# Nanobody variants against a Micromonosporaceae flavin reductase

The site on this flavin reductase from Micromonosporaceae posed a problem of mixed chemistry. Its largely helical surface set alanines and larger hydrophobic side chains among tyrosines, arginines and an aspartate. A binder had to cover the nonpolar parts closely while leaving the polar groups either a partner or access to water.

The target sequence, which may be one domain of the protein, was: MTRPHAPRRPHTPMRPSFRCRSCGAEWPCSPARLALLQLYEQDRPGLMIYLAAQLTRALQDLPTVHPTLLAGRIVYWVPRRPAP

The starting binder, a nanobody (VHH) of 125 residues, was: DVQLVESGGGLVQPGGSLRLSCAASGFNISDYIMGWFRQAPGKEREFIGAIVVPLSMAYYAISERGRFTISRDNSKNTLYLQMNSLRPEDTAVYYCAAYDIERVGGVRAEEADYWGQGTLVTVSS

Modelled complex:
């Protein structure tokens, strides 16, 4: 039985560190990834657009991190297809 | 005064190629996530792909990979869609869309900040 009203801490990135506001890990943390996949379950294009915007911000905030590493961290973690 | 104007649509034979343009005015496309959609008659609007501004990398729907290429020319403030090996099922109105990178959270594909008017592509013998 699921809990329909359980409160959830927001796992959104802090700026400029781009660490999770809730747990302090590099964003997107595991809970953020799960939440995003659930939220965008029926709108994969929306998920990719959202993450592209976040990558743009991360590139501004973390100029010393190689852009391809940020792209991998922020965007390319998304599964190619939803799991069955 | 923001505007997106698609052009380059028309009638093309199966197996042909077409390049669509989306000219933006009133904003710099480098400040937005730019994407292409299409809608065939009687069908839901379909995502084709979007370009990620900082690296000029594009994301495509899996089914369109390899035939379609999204690019941009920031000096002309224009987004492009190169379509090759066209098939009758590619017949649709093609739209470009812009998403402001300054807005975060709650982004849905259908809720772009700006849409173009569309350009019709007809693939027929």
């Amino acid at each position: 039985m699921t809990r329909p009203h359980a409160p959830r801490r927001p796992h959104t990135p802090m700026r400029p560190s781009f660490r999770c506001r809730s747990c302090g890990a590099e964003w997107p943390c595991s809970p953020a990834r799960l939440a995003l996949l659930q939220l965008y379950e029926q709108d994969r294009p929306g998920l990719m657009i959202y993450l592209a915007a976040q990558l743009t911000r991360a590139l501004q905030d973390l100029p010393t991190v190689h852009p391809t590493l940020l792209a991998g961290r922020i965007v390319y973690w998304v599964p190619r297809r939803p799991a069955p | 005064d923001v505007q997106l104007v698609e052009s380059g649509g028309g009638l093309v034979q199966p197996g042909g190629s077409l390049r669509l343009s989306c000219a933006a005015s009133g904003f710099n496309i480098s400040d937005y996530i730019m994407g292409w959609f299409r809608q065939a008659p009687g069908k839901e609007r379909e995502f084709i792909g979007a370009i990620v501004v900082p690296l000029s990398m594009a994301y495509y729907a899996i089914s369109e990979r390899g035939r379609f290429t999204i690019s941009r020319d920031n000096s002309k403030n224009t987004l492009y869609l190169q379509m090759n090996s066209l098939r009758p099922e590619d017949t649709a109105v093609y739209y470009c869309a812009a998403y402001d990178i300054e807005r975060v959270g709650g982004v849905r594909a259908e809720e772009a900040d700006y849409w173009g008017q569309g350009t019709l592509v007809t693939v027929s013998s």

All structures and changes in binding were computed, and none was measured. Residues are numbered sequentially along each chain, not by an antibody scheme.

In the starting model, I33 in the binder's CDR1 loop rested on target I49, A52 and A53. CDR2 covered target M48, A52, L59 and Y76, while CDR3 combined nonpolar contacts with backbone hydrogen bonds to target Y40, D43 and R57. Each step was made from, and compared with, the baseline, meaning the best design up to that point.

Step 1. Y59H in CDR2 and V104A in CDR3 were together predicted to be strongly deleterious. Binder Y59 had lain against target M48 and Y76, and binder V104 against target Y50, but the variant could not be placed reliably on the target. Both substitutions reduced nonpolar surface, which may explain the loss, although their effects could not be separated. Neither was kept.

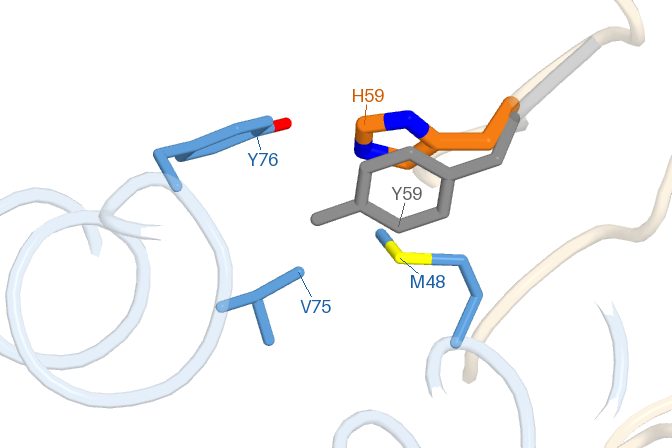
Y59H is shown near target M48, V75 and Y76, with the variant laid onto the earlier pose, the old side chain gray, the new one orange and target residues blue. In every panel, a dashed line is a polar contact in that particular model; some don't hold up in repeat predictions, and the text doesn't count them.

Step 2. Y99N, a single substitution in CDR3, was predicted to be very harmful. The tyrosine had covered target I49, and with asparagine there was no dependable model of the complex. A short, polar amide was probably a poor replacement for an aromatic ring over an isoleucine. The baseline retained Y99.

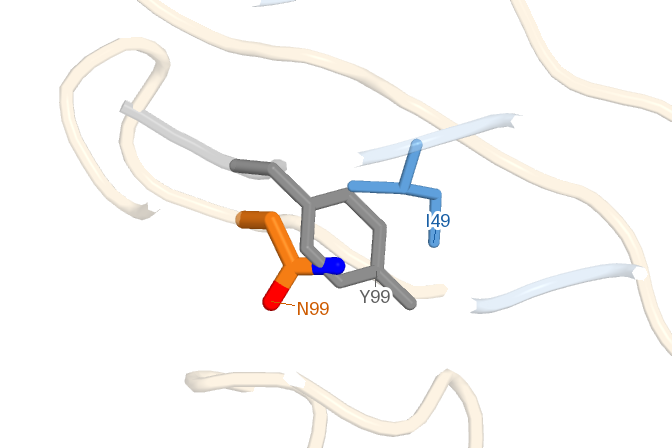
Y99N is shown beside target I49.

Step 3. Pairing I33W with V104A was predicted to be severely deleterious. Binder I33 had sat on target I49, A52 and A53, and binder V104 on target Y50; where the variant would sit was uncertain. Alanines let a partner come close to a helix, so tryptophan may have lacked room, but trimming V104 could also have contributed. The pair was dropped.

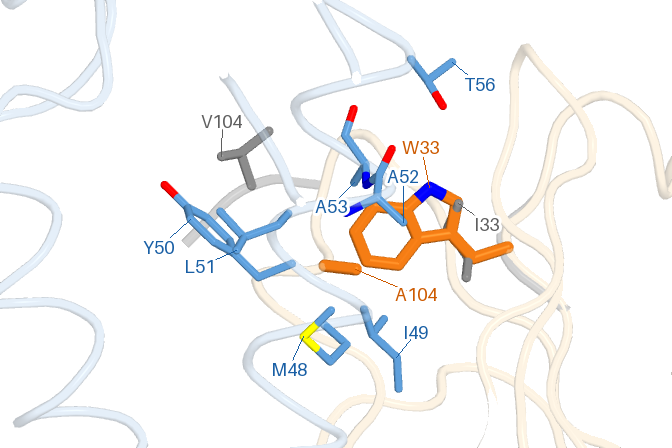
I33W and V104A are overlaid on the earlier pose, with target residues including I49, Y50, A52 and A53.

Step 4. The combination of I33W, Y59A and E110R was predicted to be highly harmful. In CDR3, E110 had been close to the like charge of target D43, so arginine could in principle have relieved a repulsion. However, the variant also lost the ring that met target M48 and Y76 and gained bulk at binder position 33. No credible bound arrangement emerged, leaving the charge reversal impossible to judge and the baseline unchanged.

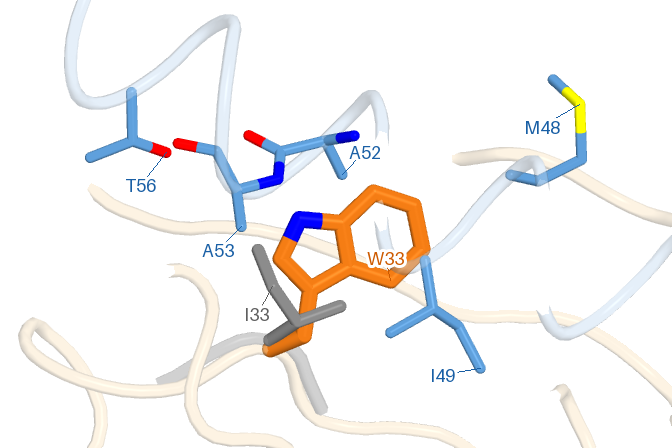
I33W is overlaid on the earlier pose among target M48, I49, A52, A53 and T56.

Step 5. Two CDR3 substitutions, Y99E and A109L, were predicted to be strongly deleterious. Binder Y99 had contacted target I49, while binder A109 had rested on target P45 and made a backbone hydrogen bond to target D43. The variant's position on the target was unresolved. A carboxylate facing isoleucine would be unfavorable, in keeping with step 2, though leucine might also have crowded the proline. Both were discarded.

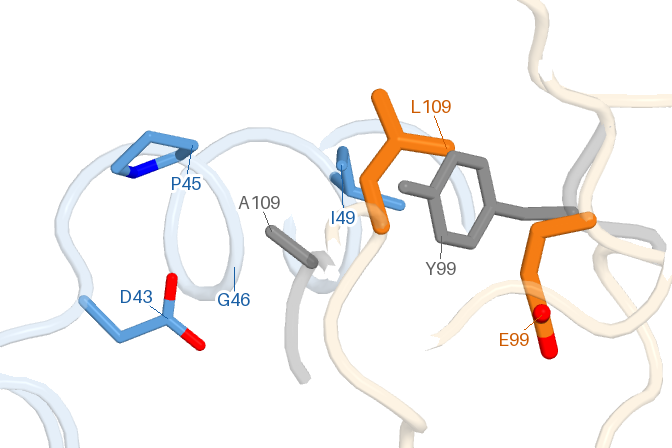
A109L and Y99E are laid onto the earlier pose beside target D43, P45, G46 and I49.

Step 6. I33W with V104Y was predicted to be very harmful, and the starting design remained the baseline. The original residues had met the target helix from I49 to A53, but no trustworthy contacts could be assigned to their replacements. Tryptophan at binder position 33 had now accompanied a large loss in three combinations, which suggested crowding without isolating it as the cause.

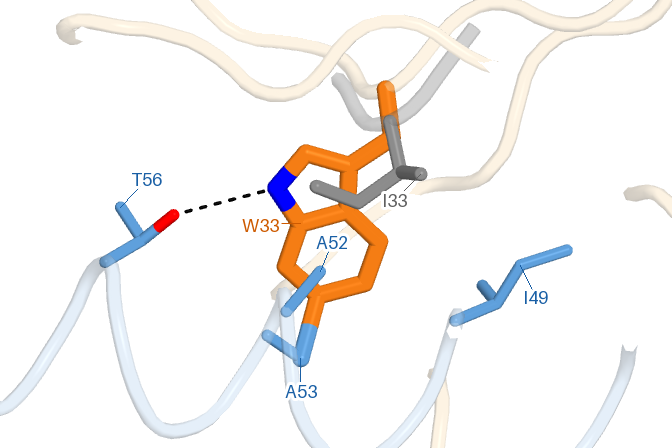
I33W is shown with target I49, A52, A53 and T56.

Step 7. I33V alone was predicted to be beneficial and became part of the baseline. Valine kept the contact with target I49 but gave up those with target A52 and A53. Elsewhere, E102 in CDR3 gained a salt bridge to target R15. Removing one carbon may have let the binder settle so that these charges could pair, which would explain a gain despite less local contact.

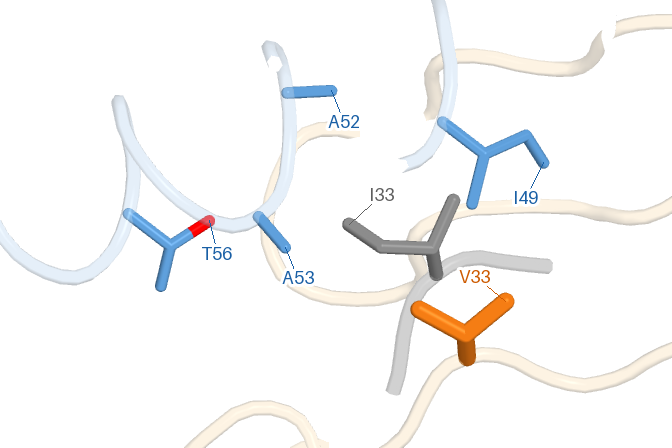
I33V is shown against target I49, A52, A53 and T56.

Step 8. In CDR2, V52W was predicted to be deleterious. Valine had contacted target A52, and the much larger tryptophan met that same residue without finding another partner. The contacts did not explain the loss, though an awkward fit close to the helix was plausible. Valine stayed.

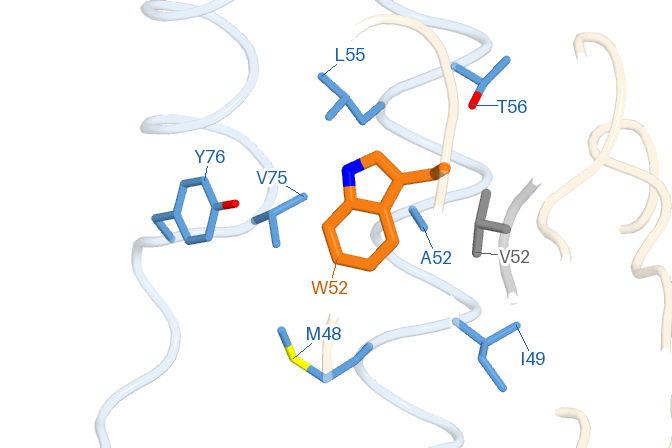
V52W is shown among target residues including M48, A52, L55 and Y76.

Step 9. The CDR3 substitution E102W was predicted to be severely harmful and was not kept. The salt bridge to target R15 gave way to contact between the tryptophan and target R57. An aromatic ring can lie favorably against arginine, but here that apparently fell well short of replacing the charge pair.

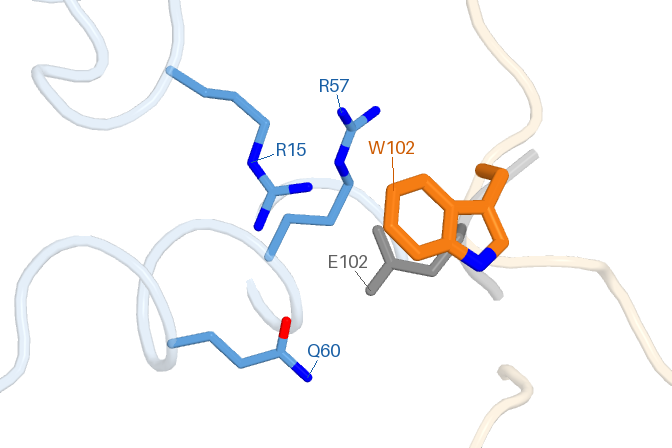
E102W is shown with target R15, R57 and Q60.

Step 10. At the same position, E102G was predicted to be strongly deleterious. Glycine lost the bridge to target R15 and only grazed target R57, and the binder moved on the target. Since both a bulky and a minimal replacement fared badly, the missing carboxylate was the likeliest common cause. E102 remained in the baseline.

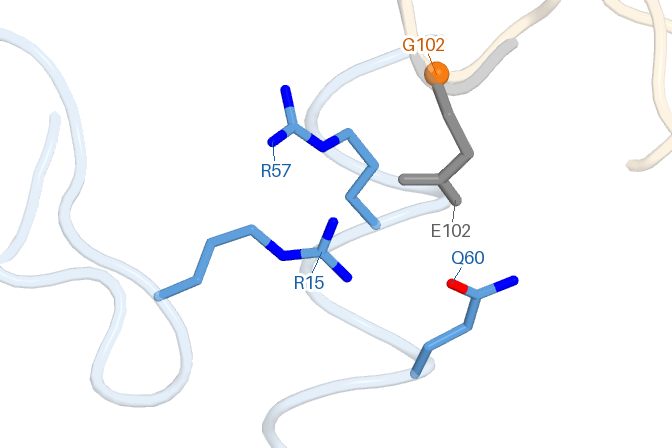
E102G is shown with target R15, R57 and Q60.

Step 11. M57I in CDR2, with I101L and R103E in CDR3, was predicted to be harmful. Binder I57 still met target Y76. Binder L101 kept target A53 and the backbone hydrogen bond to target R57, but lost target T56. Binder R103 had brushed target R57, whereas glutamate found no lasting partner. The bridge from binder E102 to target R15 also disappeared, a plausible source of the loss that could not be traced to one substitution. None was carried forward.

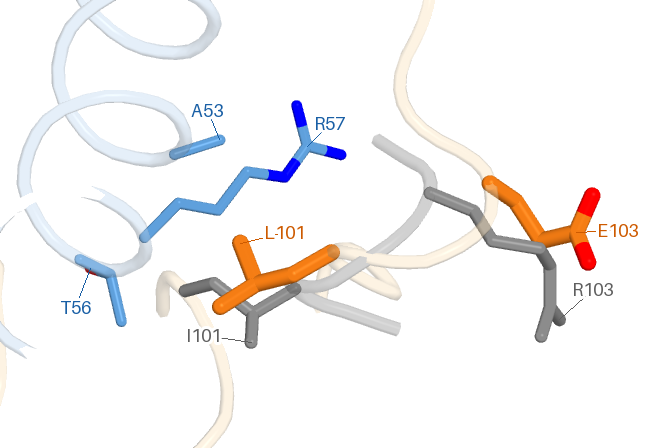
I101L and R103E are shown near target A53, T56 and R57.

Step 12. Together, the CDR2 substitutions L55D and Y59H were predicted to be highly deleterious. In the baseline, binder L55 lay against target L59, and binder Y59 against target P45 and M48. The variant had no well-defined placement and was set aside. Charged or more polar groups probably suited these hydrophobic partners poorly, although Y59H, as in step 1, was not tested alone.

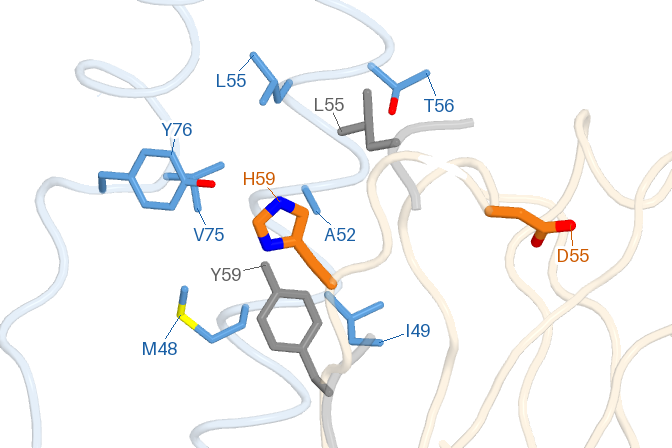
Y59H and L55D are overlaid on the earlier pose, with target residues including M48, L55, V75 and Y76.

Step 13. A50M in CDR2 and V107A in CDR3 were jointly predicted to be helpful, and both entered the baseline. Binder A50 had scarcely reached target I49, whereas methionine extended across target M48, I49 and A52. Binder V107 had only skimmed target G46 and I49, while A107 made a backbone hydrogen bond to target Y40, as valine had in the starting model. Either added nonpolar contact or a better-seated loop could have supplied the gain.

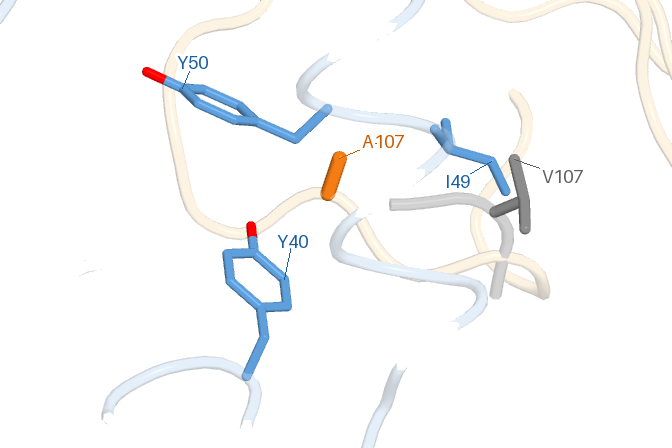
V107A is shown near target Y40, I49 and Y50, with the old binder laid onto the new pose.

Step 14. M50A and S56N in CDR2, with G105Q in CDR3, were predicted to be beneficial and gave the next baseline. Returning to A50 surrendered the methionine's contacts, and binder position 56 had no stable partner before or after. Where G105 had hardly met target Y50, glutamine lay against target L36 and Y50 and hydrogen-bonded to the latter. Binder R103 gained contact with target I49 and Y50, and the A109 backbone bonded to target D43, while the I101 backbone lost its bond to target R57. The contacts pointed toward Q105, but no variant isolated its contribution.

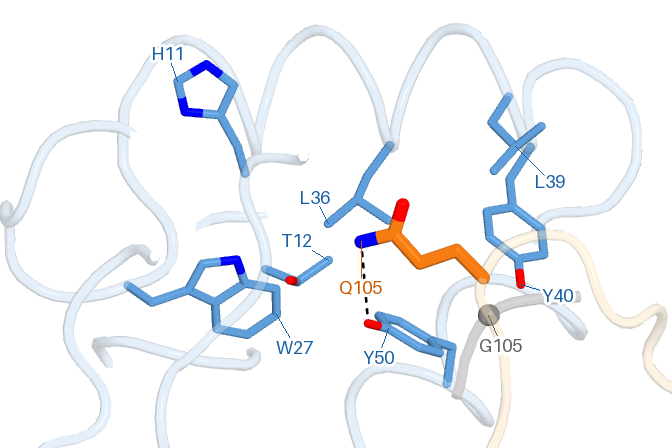
G105Q is shown among target residues including L36, L39, Y40 and Y50.

Step 15. V33M in CDR1 was predicted to be very harmful, so valine was retained. In this baseline it rested on target A52 and A53; methionine met target I49 and A52, and the binder changed position. Binder I101 and V104 gained backbone hydrogen bonds to target R57, and V104 reached target A53. However, packing was lost between binder F47 and target I49, binder M57 and target L55, and binder I101 and target R57. The longer side chain probably displaced the binder, consistent with the other variants at position 33.

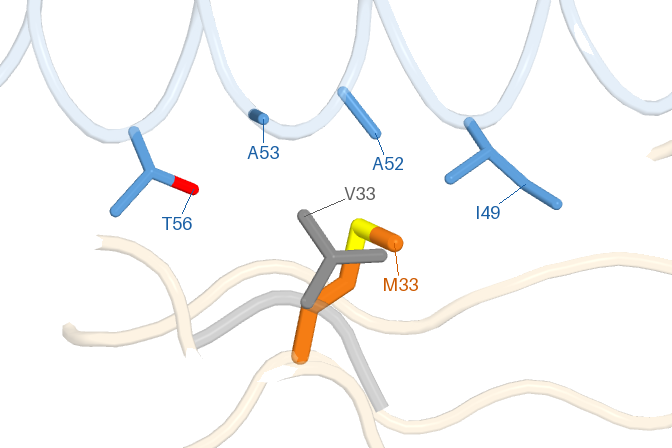
V33M is shown against target I49, A52, A53 and T56.

Step 16. In CDR3, R108H was predicted to be deleterious and was not adopted. Arginine had made only glancing contact with target Q42, D43 and G46, whereas histidine hydrogen-bonded to D43. Binder I101 regained its backbone bond to target R57, and binder V104 met target Y50 and A53. Meanwhile, binder R103 left target I49 and Y50, and binder Q105 left target L36. These lost contacts apparently outweighed the new ones.

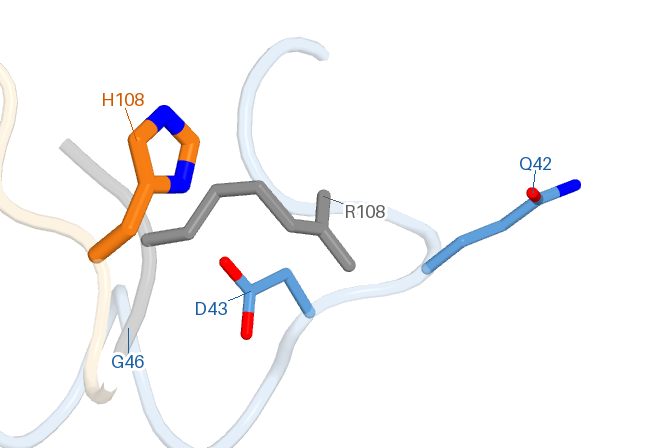
R108H is shown beside target Q42, D43 and G46.

Step 17. V104M in CDR3 was predicted to be neutral, and the baseline stood. Valine and methionine both made only marginal contact with target Y40 and Y50. In this arrangement of the loop, the position probably lay too far out for the extra length to matter.

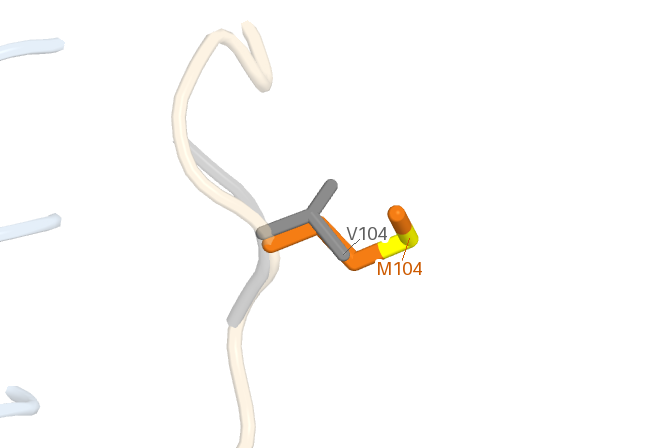
V104M is shown with no target residue near enough to be drawn.

The best design of the series came from step 14. It carried I33V, S56N, G105Q and V107A, had a confidently modelled interface, and was predicted to bind far better than the starting design.

Its sequence was: DVQLVESGGGLVQPGGSLRLSCAASGFNISDYVMGWFRQAPGKEREFIGAIVVPLNMAYYAISERGRFTISRDNSKNTLYLQMNSLRPEDTAVYYCAAYDIERVQGARAEEADYWGQGTLVTVSS

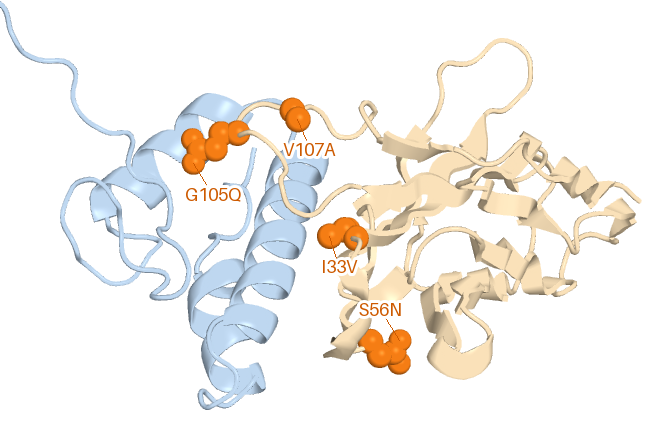
The whole final complex is shown with the target pale blue, the binder pale orange and the side chains that differ from the start as orange spheres.

Overall, the predictions favored a close-fitting hydrophobic surface over the target helix bearing I49, A52 and A53. On the binder, that meant compact valines at positions 33 and 52 and an aromatic Y99 over target I49. Framework F47 and CDR2 residues P54, L55, M57 and Y59 extended the nonpolar cover, as did I101 in CDR3, though none of these was tested alone.

Around that surface, the predictions favored an acidic side chain at binder position 102 to pair with target R15. With less certain individual credit, they also favored binder Q105 and R103 against target Y50, and small residues at binder positions 106, 107 and 109, whose backbones bonded to target Y40 or D43. Binder position 104 tolerated methionine, and the like-charge approach of binder E110 to target D43 remained an open question. The changes to avoid, on these predictions, were added bulk at binder positions 33 and 52, polar replacements within the hydrophobic surface, removal of the E102 charge, and new hydrogen bonds gained at the expense of existing packing.